Substitutions in an antibody Fv against the chaperone NapD

Target, the chaperone NapD from Alphaproteobacteria: MNVCGCLVHAAPDRVDGCAEDMLAMDGVEIHGRSDEGRFVVVVEDTPSLRASETIMALHQIPGVLSVTLTYHHFEDLTDTPAQAPLSSPTQSGAQTHDHL

Starting Fv, numbered sequentially along each chain (H: marks heavy, L: light, and target residues have no prefix): VH: EVQLLESGGGLVQPGGSLRLSCAASGFTVRDYDMSWVRQAPGKGLEWVSSIKGYTDPAYYADSVKGRFTISRDNSKNTLYLQMNSLRAEDTAVYYCARLSSSSGSSAYYMDVWGQGTTVTVSS VL: QAVLTQPASLSASPGASASLTCTLRSGLNVDFDFIYWYQQKPGSPPQYLLRYYSDSVKQQGSGVPSRFSGSKDASANAGILLISGLQSEDEADYYCMIKRFGKYVFGGGTKLTVL

Here is the predicted structure of the unmutated complex.
């Protein structure tokens, strides 16, 4: 599962409207907010959309001036049934070599 | 008139299976996100599962993930909950609910509820 | 730890106001989220009342009387349902709810008694 941190900057007259539109998205939570219309958001993969797709959709919200990716992390959160591994458990030397 | 009617509840032994149905009328079930919410006797509400309109991605509470499967049959305008490996703690009234997702704001609240169907898991 | 905490019961007199609280656990911030409210009368399914993010971003359920309103107490990290001009028909269980990454979490509910 991908977890991304983003800084979203909204136009002054759209701050609450952007918050509403972002919170309507399944993959978005707001974790910080300034009076200047800057949001710290966390974006996660969902059954509906990958985090990358949700981040692209953030740019399309009316009044969003910018979206800056500030953090990207892959977490092994088992929100979906795990498939059988392609091989025996990945060794430390093979930690990221499974580029599937 | 918009209505939801649940059926398929009953008495089942632990480890058993049951399929709940939710027949919708007055709207097209495909157009809306739909949910199951349960309430154990004398307890509060617990969200169980949701399914997205049109594309059918499904979301599950941790307590039921891997055991329950939400689905719908658009030709019958009906939502289903397949419940496997049932446990005593699954004993509840199960409500079907429609999420308000057809507005421009997608404000995801449960605006139409059925009357519920009772599931009892007991030896 | 419960994600949302509500007092188990509350009593108030007809014509008075009742203030029902929904406290978010540590690590969550009420200012960043919609708080949704539902009413459930005995023997009936729940009914949607309203949602509140801010005074400019809120929504009343269809047919819900204006004496029901939402607010937040940031210092208590809580959403608030205010019911003014209490009537005997307002006696019910009240649930708050939040949405987290496409999943829903309800509070434990408050039984409101109108005496």
């Amino acid at each position: 599962m991908n977890v991304c941190g983003c800084l979203v900057h909204a136009a002054p007259d759209r701050v609450d409207g952007c918050a509403e539109d972002m919170l309507a998205m399944d993959g978005v939570e707001i974790h910080g907010r300034s009076d200047e219309g800057r949001f710290v958001v966390v974006v996660e993969d969902t059954p509906s959309l990958r985090a990358s797709e949700t981040i692209m959709a953030l740019h399309q919200i009316p009044g969003v001036l910018s979206v800056t990716l500030t953090y990207h992390h892959f977490e092994d959160l088992t929100d979906t049934p795990a498939q059988a591994p392609l091989s025996s458990p990945t060794q430390s030397g093979a930690q990221t070599h499974d580029h599937l | 008139e918009v209505q939801l009617l649940e059926s398929g509840g009953g008495l089942v032994q632990p480890g058993g299976s049951l399929r709940l149905s939710c027949a919708a009328s007055g709207f097209t079930v495909r157009d809306y996100d739909m949910s199951w919410v349960r309430q154990a006797p004398g307890k509060g509400l617990e969200w169980v599962s949701s399914i997205k309109g049109y594309t059918d991605p499904a979301y599950y509470a941790d307590s039921v993930k891997g055991r329950f499967t939400i689905s719908r049959d658009n030709s019958k305008n009906t939502l289903y909950l397949q419940m496997n490996s049932l446990r005593a703690e699954d004993t509840a009234v199960y409500y079907c609910a429609r999420l308000s997702s057809s507005s421009g704001s997608s404000a995801y609240y449960m605006d139409v509820w059925g009357q519920g169907t009772t599931v009892t898991v007991s030896s | 730890q419960a994600v949302l905490t509500q007092p188990a019961s509350l009593s108030a007199s007809p014509g008075a106001s009742a203030s029902l609280t929904c406290t978010l656990r540590s690590g969550l911030n009420v200012d960043f989220d919609f708080i949704y409210w539902y009413q459930q009368k005995p023997g009936s399914p729940p009914q949607y009342l309203l949602r509140y993010y801010s005074d400019s971003v809120k929504q009343q359920g269809s047919g819900v009387p204006s004496r029901f309103s939402g607010s937040k107490d940031a210092s208590a990290n809580a959403g608030i349902l205010l019911i003014s001009g209490l009537q005997s028909e307002d006696e019910a269980d009240y649930y708050c709810m939040i949405k987290r990454f496409g999943k829903y979490v309800f509070g434990g509910g408050t039984k409101l008694t109108v005496l």

All structures and effects described here were computed, and none was measured.

1. The first mutant, L:Y53E+L:R100Y, used the starting Fv as its template. In CDR-L2, L:Y53 lay against A19, L23 and R33 and hydrogen bonded to R33, while L:R100 in CDR-L3 formed a salt bridge with E29. The pair was predicted to impair binding severely and was dropped. No reliable pose emerged. Putting a carboxylate beside nonpolar side chains and removing a charge pair could each have been costly.

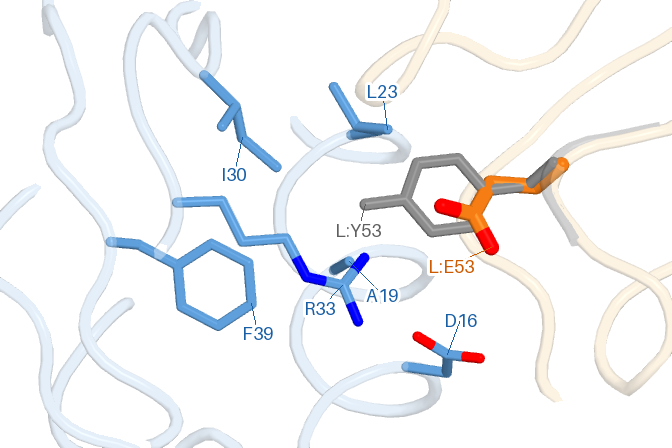
L:Y53E overlaid on the template's pose near A19, L23 and R33, with the old side chain gray, the new one orange and target residues blue. Only one of the repeated predictions is pictured each time, with dashes for its possible hydrogen bonds; some don't hold up in repeat predictions, and the text doesn't count them.

2. H:P57A replaced a CDR-H2 proline that rested against the target loop at P47 and S48. It was predicted to improve binding, and the mutant became the template. Alanine touched the same residues, so the contacts did not explain the gain. Removing the proline ring may have let the backbone settle more comfortably while keeping the side chain small.

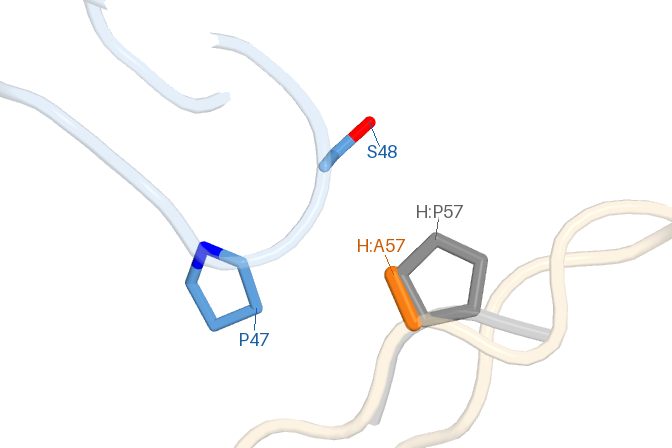
H:P57A beside target residues P47 and S48.

3. L:F34N+L:F101T exchanged two aromatic rings for small polar groups. L:F34 in CDR-L1 touched E20 and L23 on the target helix, and L:F101 in CDR-L3 covered G27, V28, E29, V42 and E44. Predicted binding was greatly impaired, so the template stood. The mutant could not be placed with confidence. Loss of nonpolar surface was a likely cause, though neither substitution was tested alone.

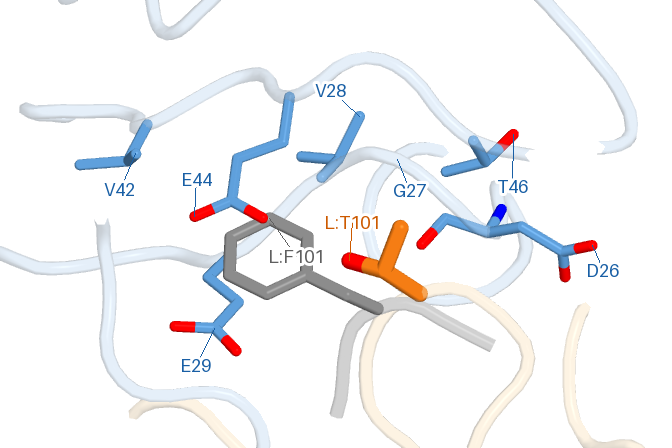
L:F101T overlaid on the template's pose near G27, V28, E29, V42 and E44.

4. H:K52Y+L:R100S changed two basic residues, the CDR-H2 lysine paired with D26 and the arginine paired with E29. This was predicted to impair binding sharply, and neither substitution was kept. The pose was uncertain. Tyrosine and serine can donate hydrogen bonds, but they probably could not replace positive charge on this acidic surface.

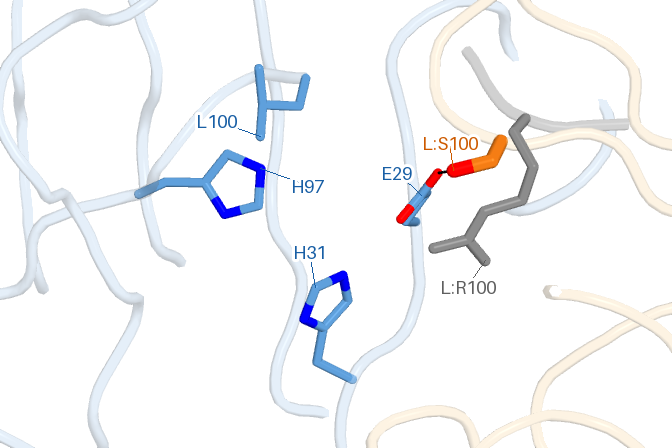
L:R100S with target residues E29, H31, H97 and L100.

5. In H:A58V+L:R51N, the CDR-H2 alanine had only grazed P47, whereas the framework arginine had formed a salt bridge with E20. A large impairment of binding was predicted, and the template was retained. H:V58 still just brushed P47, and L:N51 found no consistent partner. The pose shifted, separating H:A57 from P47 and S48 and undoing the packing of H:Y59 against T46. The lost salt bridge seemed the likelier cause, although the branched valine might also have disturbed its loop.

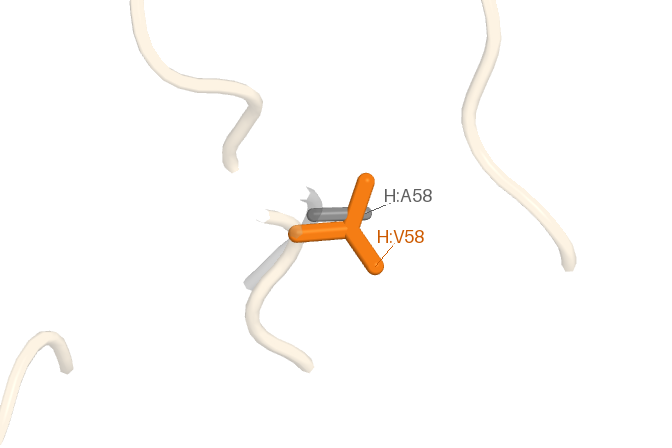
H:A58V, with no target residue near enough to be drawn.

6. H:A57W placed an indole where the template's methyl group met P47 and S48. On its own, it was predicted to impair binding severely, so alanine stayed. There was no dependable pose to inspect. Since both proline and alanine had fitted here, the simplest inference was that the target loop left too little room for tryptophan.

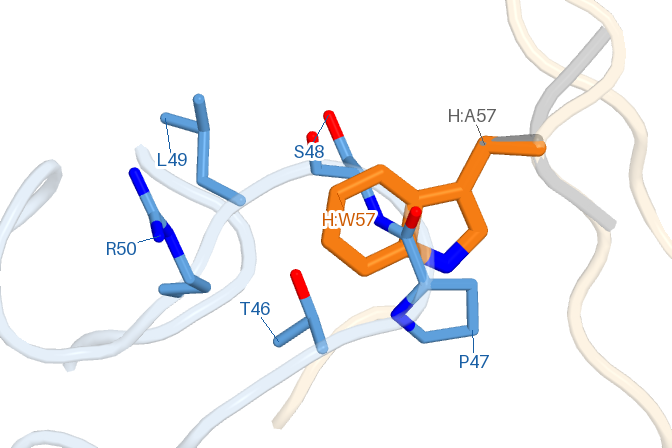
H:A57W overlaid on the template's pose beside target residues T46 to R50.

7. L:Y53T shortened the side chain that lay across A19 and L23 and hydrogen bonded to R33. The prediction was for greatly impaired binding, and tyrosine was retained. The mutant had no well-defined pose. Threonine also carries a hydroxyl, but it branches close to the backbone and probably lacked the reach to cover this nonpolar patch.

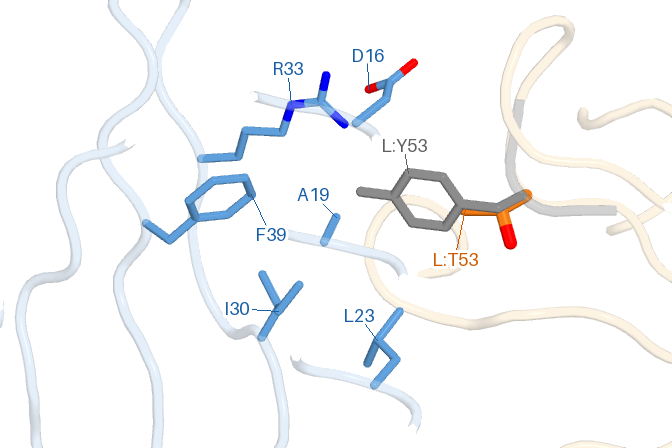
L:Y53T overlaid on the template's pose near A19, L23 and R33.

8. L:S56R+L:R100G altered a CDR-L2 serine hydrogen bonded to D16, along with the arginine partner of E29. Together they were predicted to impair binding heavily and were discarded. The Fv adopted a different pose, in which L:R56 merely skimmed S34 and L:G100 made faint contact with E29 and H31. Net charge was unchanged, suggesting that the placement of charge mattered, although glycine could also have loosened CDR-L3.

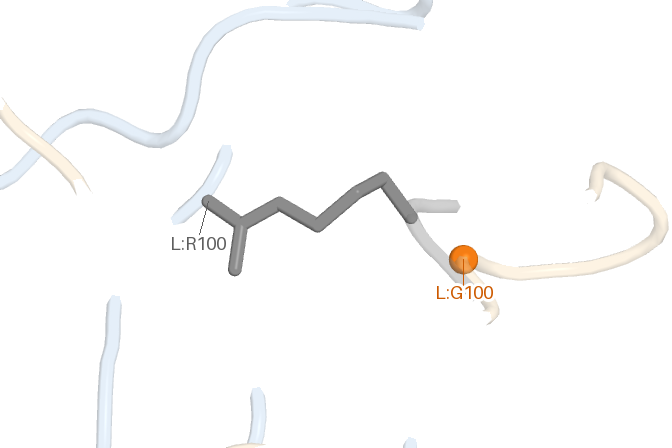
L:R100G with the template overlaid on the mutant's pose and no target residue near enough to be drawn.

9. L:F34I+L:V57A trimmed two side chains facing the target helix. L:F34 touched E20 and L23, and L:V57 in CDR-L2 touched D16 and E20. The mutant was predicted to improve binding, and both substitutions joined H:P57A in the template. Each new residue kept its predecessor's partners, leaving the gain without an obvious explanation. Smaller nonpolar groups may have fitted the helix more easily, but neither could be credited separately.

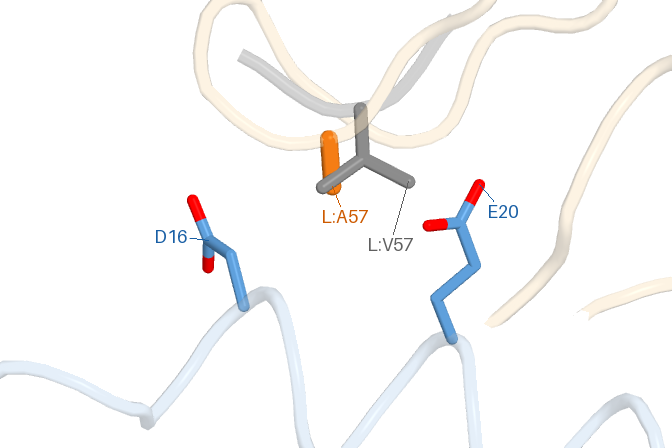
L:V57A beside target residues D16 and E20.

10. H:A57Y+L:F32K changed the alanine next to P47 and S48 and a CDR-L1 ring lying along the target strand from I30 to R33. Modelled binding was severely impaired, and the template stayed as it was. No trustworthy pose was found. Tyrosine may have crowded the loop, as suspected for tryptophan, while lysine would have brought positive charge close to R33.

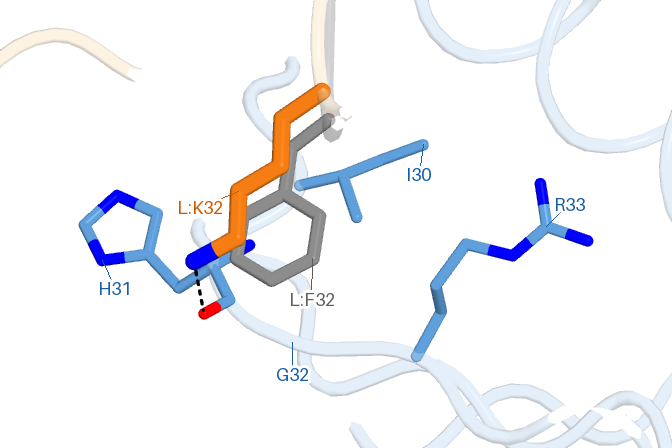
L:F32K beside target residues I30, H31, G32 and R33.

11. L:F32L+L:Y53L replaced two rings with leucine. L:F32 ran along I30 to R33, and L:Y53 in this template touched D16, A19, L23 and R33, with a hydrogen bond to the last. Binding was predicted to be about unchanged, and the template was kept. L:L32 preserved the strand contacts, while L:L53 met A19, E20 and L23 without the hydrogen bond. Unless the substitutions offset each other, sufficient nonpolar bulk seemed more important than aromaticity, which also fitted the results with lysine at L:32 and glutamate or threonine at L:53.

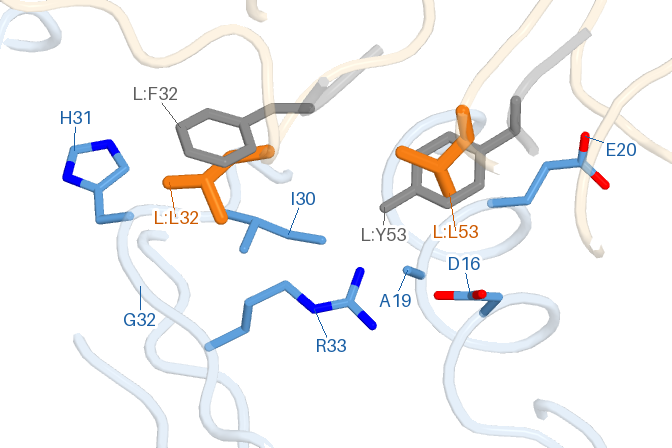
L:F32L+L:Y53L with target residues D16, A19, E20 and I30 to R33.

12. L:I34R+L:K99R introduced two arginines. L:I34 had rested on E20 and L23, and L:K99 in CDR-L3 had paired with D26 and hydrogen bonded to the A24 backbone. The combination was predicted to impair binding greatly and was set aside. L:R34 formed a salt bridge with E20 but no longer covered L23, and L:R99 kept the D26 bridge while moving its hydrogen bond to the L23 backbone. L:Y53 gained contact with E20, but L:A57 left D16 and H:Y59 lost its bond to T46. The added charge pair apparently could not repay the disturbed fit.

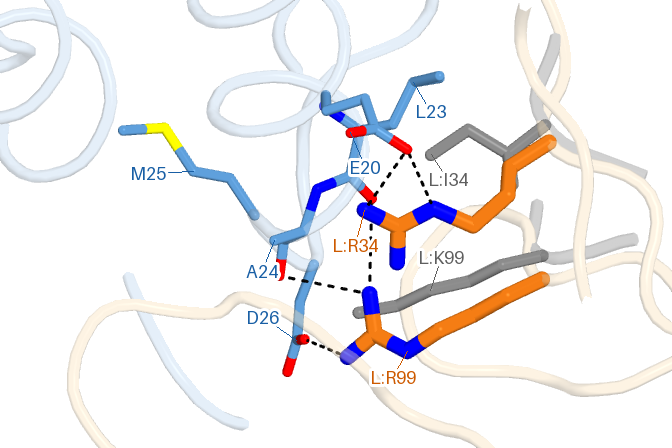
L:I34R+L:K99R with target residues E20 and L23 to D26.

13. H:A107V+L:D33F changed two residues that scarcely reached the target: H:A107 in CDR-H3, near E20 and A24, and L:D33 in CDR-L1, near L23. Improved binding was predicted, and both substitutions entered the template. H:V107 now pressed against E20 and L:F33 against E29. H:Y59 gained a hydrogen bond to the S48 backbone, while packing was lost between H:K52 and D26 and between L:F32 and R33. The pair probably benefited from covering the glutamates' methylene groups, and perhaps from removing a negative charge near an acidic surface.

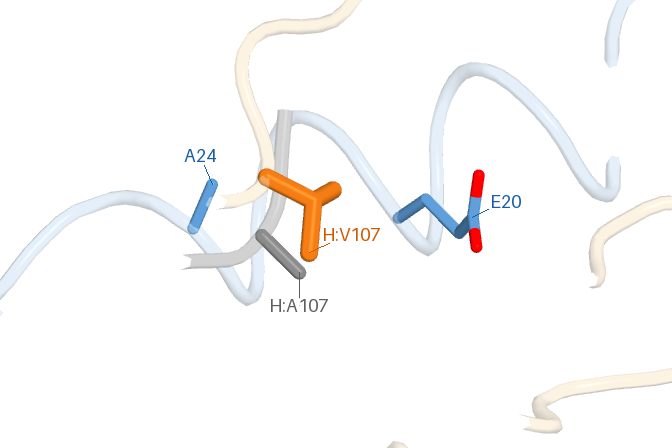
H:A107V beside target residues E20 and A24.

14. L:F101H+L:G102H altered neighbours in CDR-L3. The phenylalanine covered G27, V28, E29 and E44, and the glycine shared a main-chain hydrogen bond with D26. They were predicted to impair binding and were not carried forward. L:H101 touched E29 and E44 and hydrogen bonded to E29 and the G27 backbone, while L:H102 leaned on D26 and P47 without the main-chain bond. Elsewhere H:Y59 gained a bond to S48 and H:V107 reached A24, but H:Y59 lost T46 and H:A57 lost P47. Added bulk at L:102 may have displaced CDR-H2.

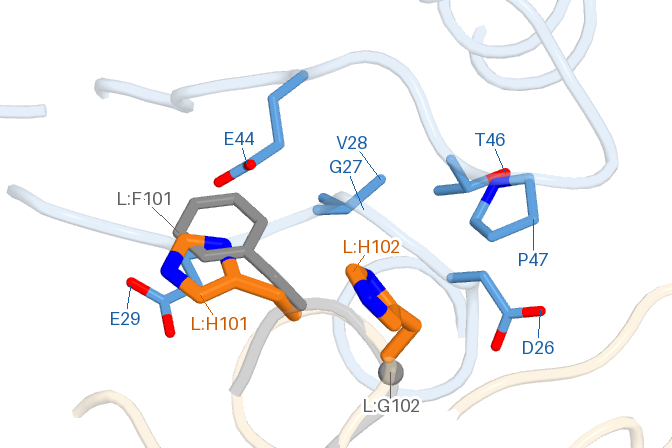
L:F101H+L:G102H with target residues D26 to E29, E44, T46 and P47.

15. H:Y59D+L:F33W changed a CDR-H2 tyrosine and the ring lying against E29. H:Y59 had spread over D26, T46, P47 and S48, hydrogen bonding to D26, T46 and the S48 backbone. Predicted binding was impaired, leaving the template in place. H:D59 touched only P47, whereas L:W33 still met E29, and L:F32 and L:F101 regained R33 and V42, respectively. Losing the tyrosine's network was the likely cost, possibly compounded by repulsion from D26.

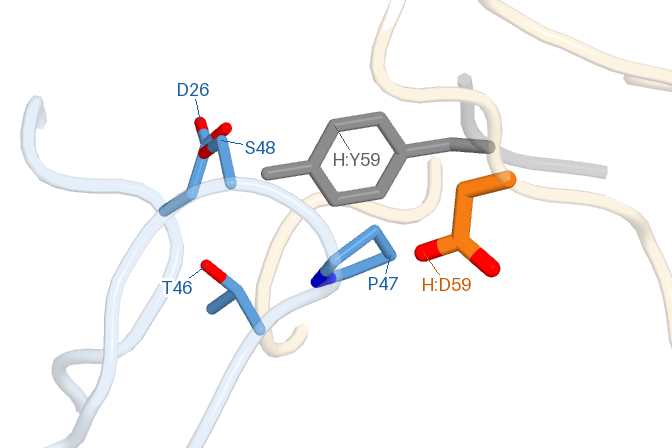
H:Y59D with target residues D26, T46, P47 and S48.

16. H:Y59V+L:F33L put aliphatic groups in place of the same tyrosine, spanning D26 and T46 to S48, and the same phenylalanine on E29. The mutant was predicted to impair binding and was not adopted. H:V59 reached only P47, and L:L33 left E29 and just grazed L23. Neutral valine lost the same contacts as aspartate, pointing to the missing ring and hydroxyl more than to charge, although L:F33L may have contributed.

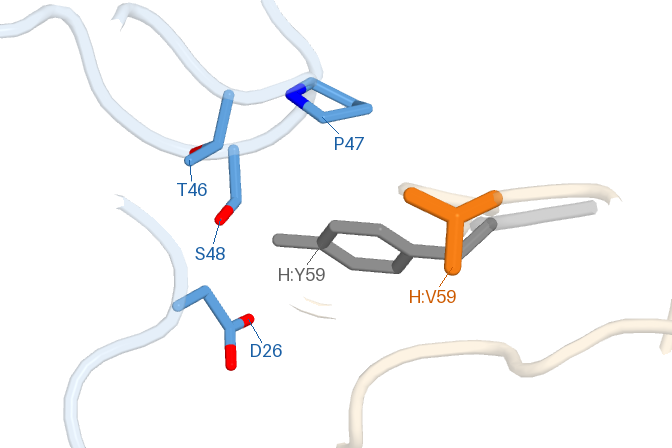
H:Y59V with target residues D26, T46, P47 and S48.

The best design overall carried H:P57A+H:A107V+L:D33F+L:F34I+L:V57A. These substitutions were predicted to improve binding greatly over the starting Fv, and the interface was modelled with confidence.

Final sequence: VH: EVQLLESGGGLVQPGGSLRLSCAASGFTVRDYDMSWVRQAPGKGLEWVSSIKGYTDAAYYADSVKGRFTISRDNSKNTLYLQMNSLRAEDTAVYYCARLSSSSGSSVYYMDVWGQGTTVTVSS VL: QAVLTQPASLSASPGASASLTCTLRSGLNVDFFIIYWYQQKPGSPPQYLLRYYSDSAKQQGSGVPSRFSGSKDASANAGILLISGLQSEDEADYYCMIKRFGKYVFGGGTKLTVL

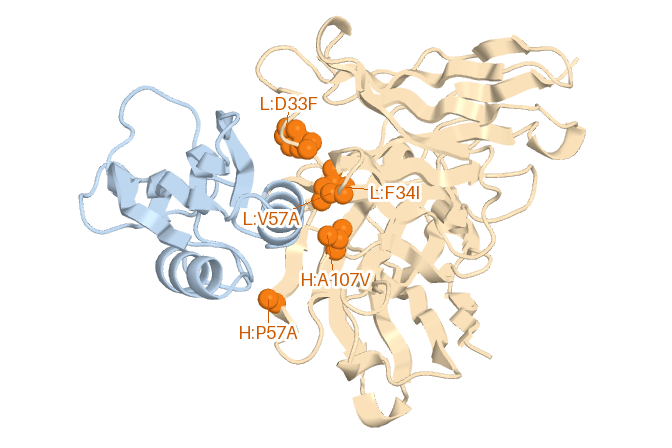
The final complex, with NapD pale blue, the Fv pale orange and side chains that differ from the start as orange spheres.

Against NapD, the predictions favored well-placed positive charges: H:K52 and L:K99 at D26, L:R51 at E20 and L:R100 at E29. Every mutant that changed one of these fared far worse, though each also carried a second substitution. In the final model, serines served other acidic residues, with L:S54 and L:S56 bonding to D16 and H:S106 to D21.

Around these polar contacts, the predictions favored nonpolar side chains sized to their sites. Tyrosine at H:59 linked D26 to the T46 to S48 loop, and phenylalanines at L:33 and L:101 covered the region around E29. L:32 and L:53 appeared to need bulk but accepted leucines together. The target helix suited compact groups, namely isoleucine at L:34, alanine at L:57 and valine at H:107, each introduced as part of a pair. Near P47 and D26, alanine at H:57 and glycine at L:102 were preferred.

The clearest things to avoid, each shown by a single substitution, were a large ring at H:57 and a short polar residue at L:53. The paired mutants also argued against shortening H:59, making L:32, L:34 or L:101 polar, and adding arginine simply because the target surface is acidic.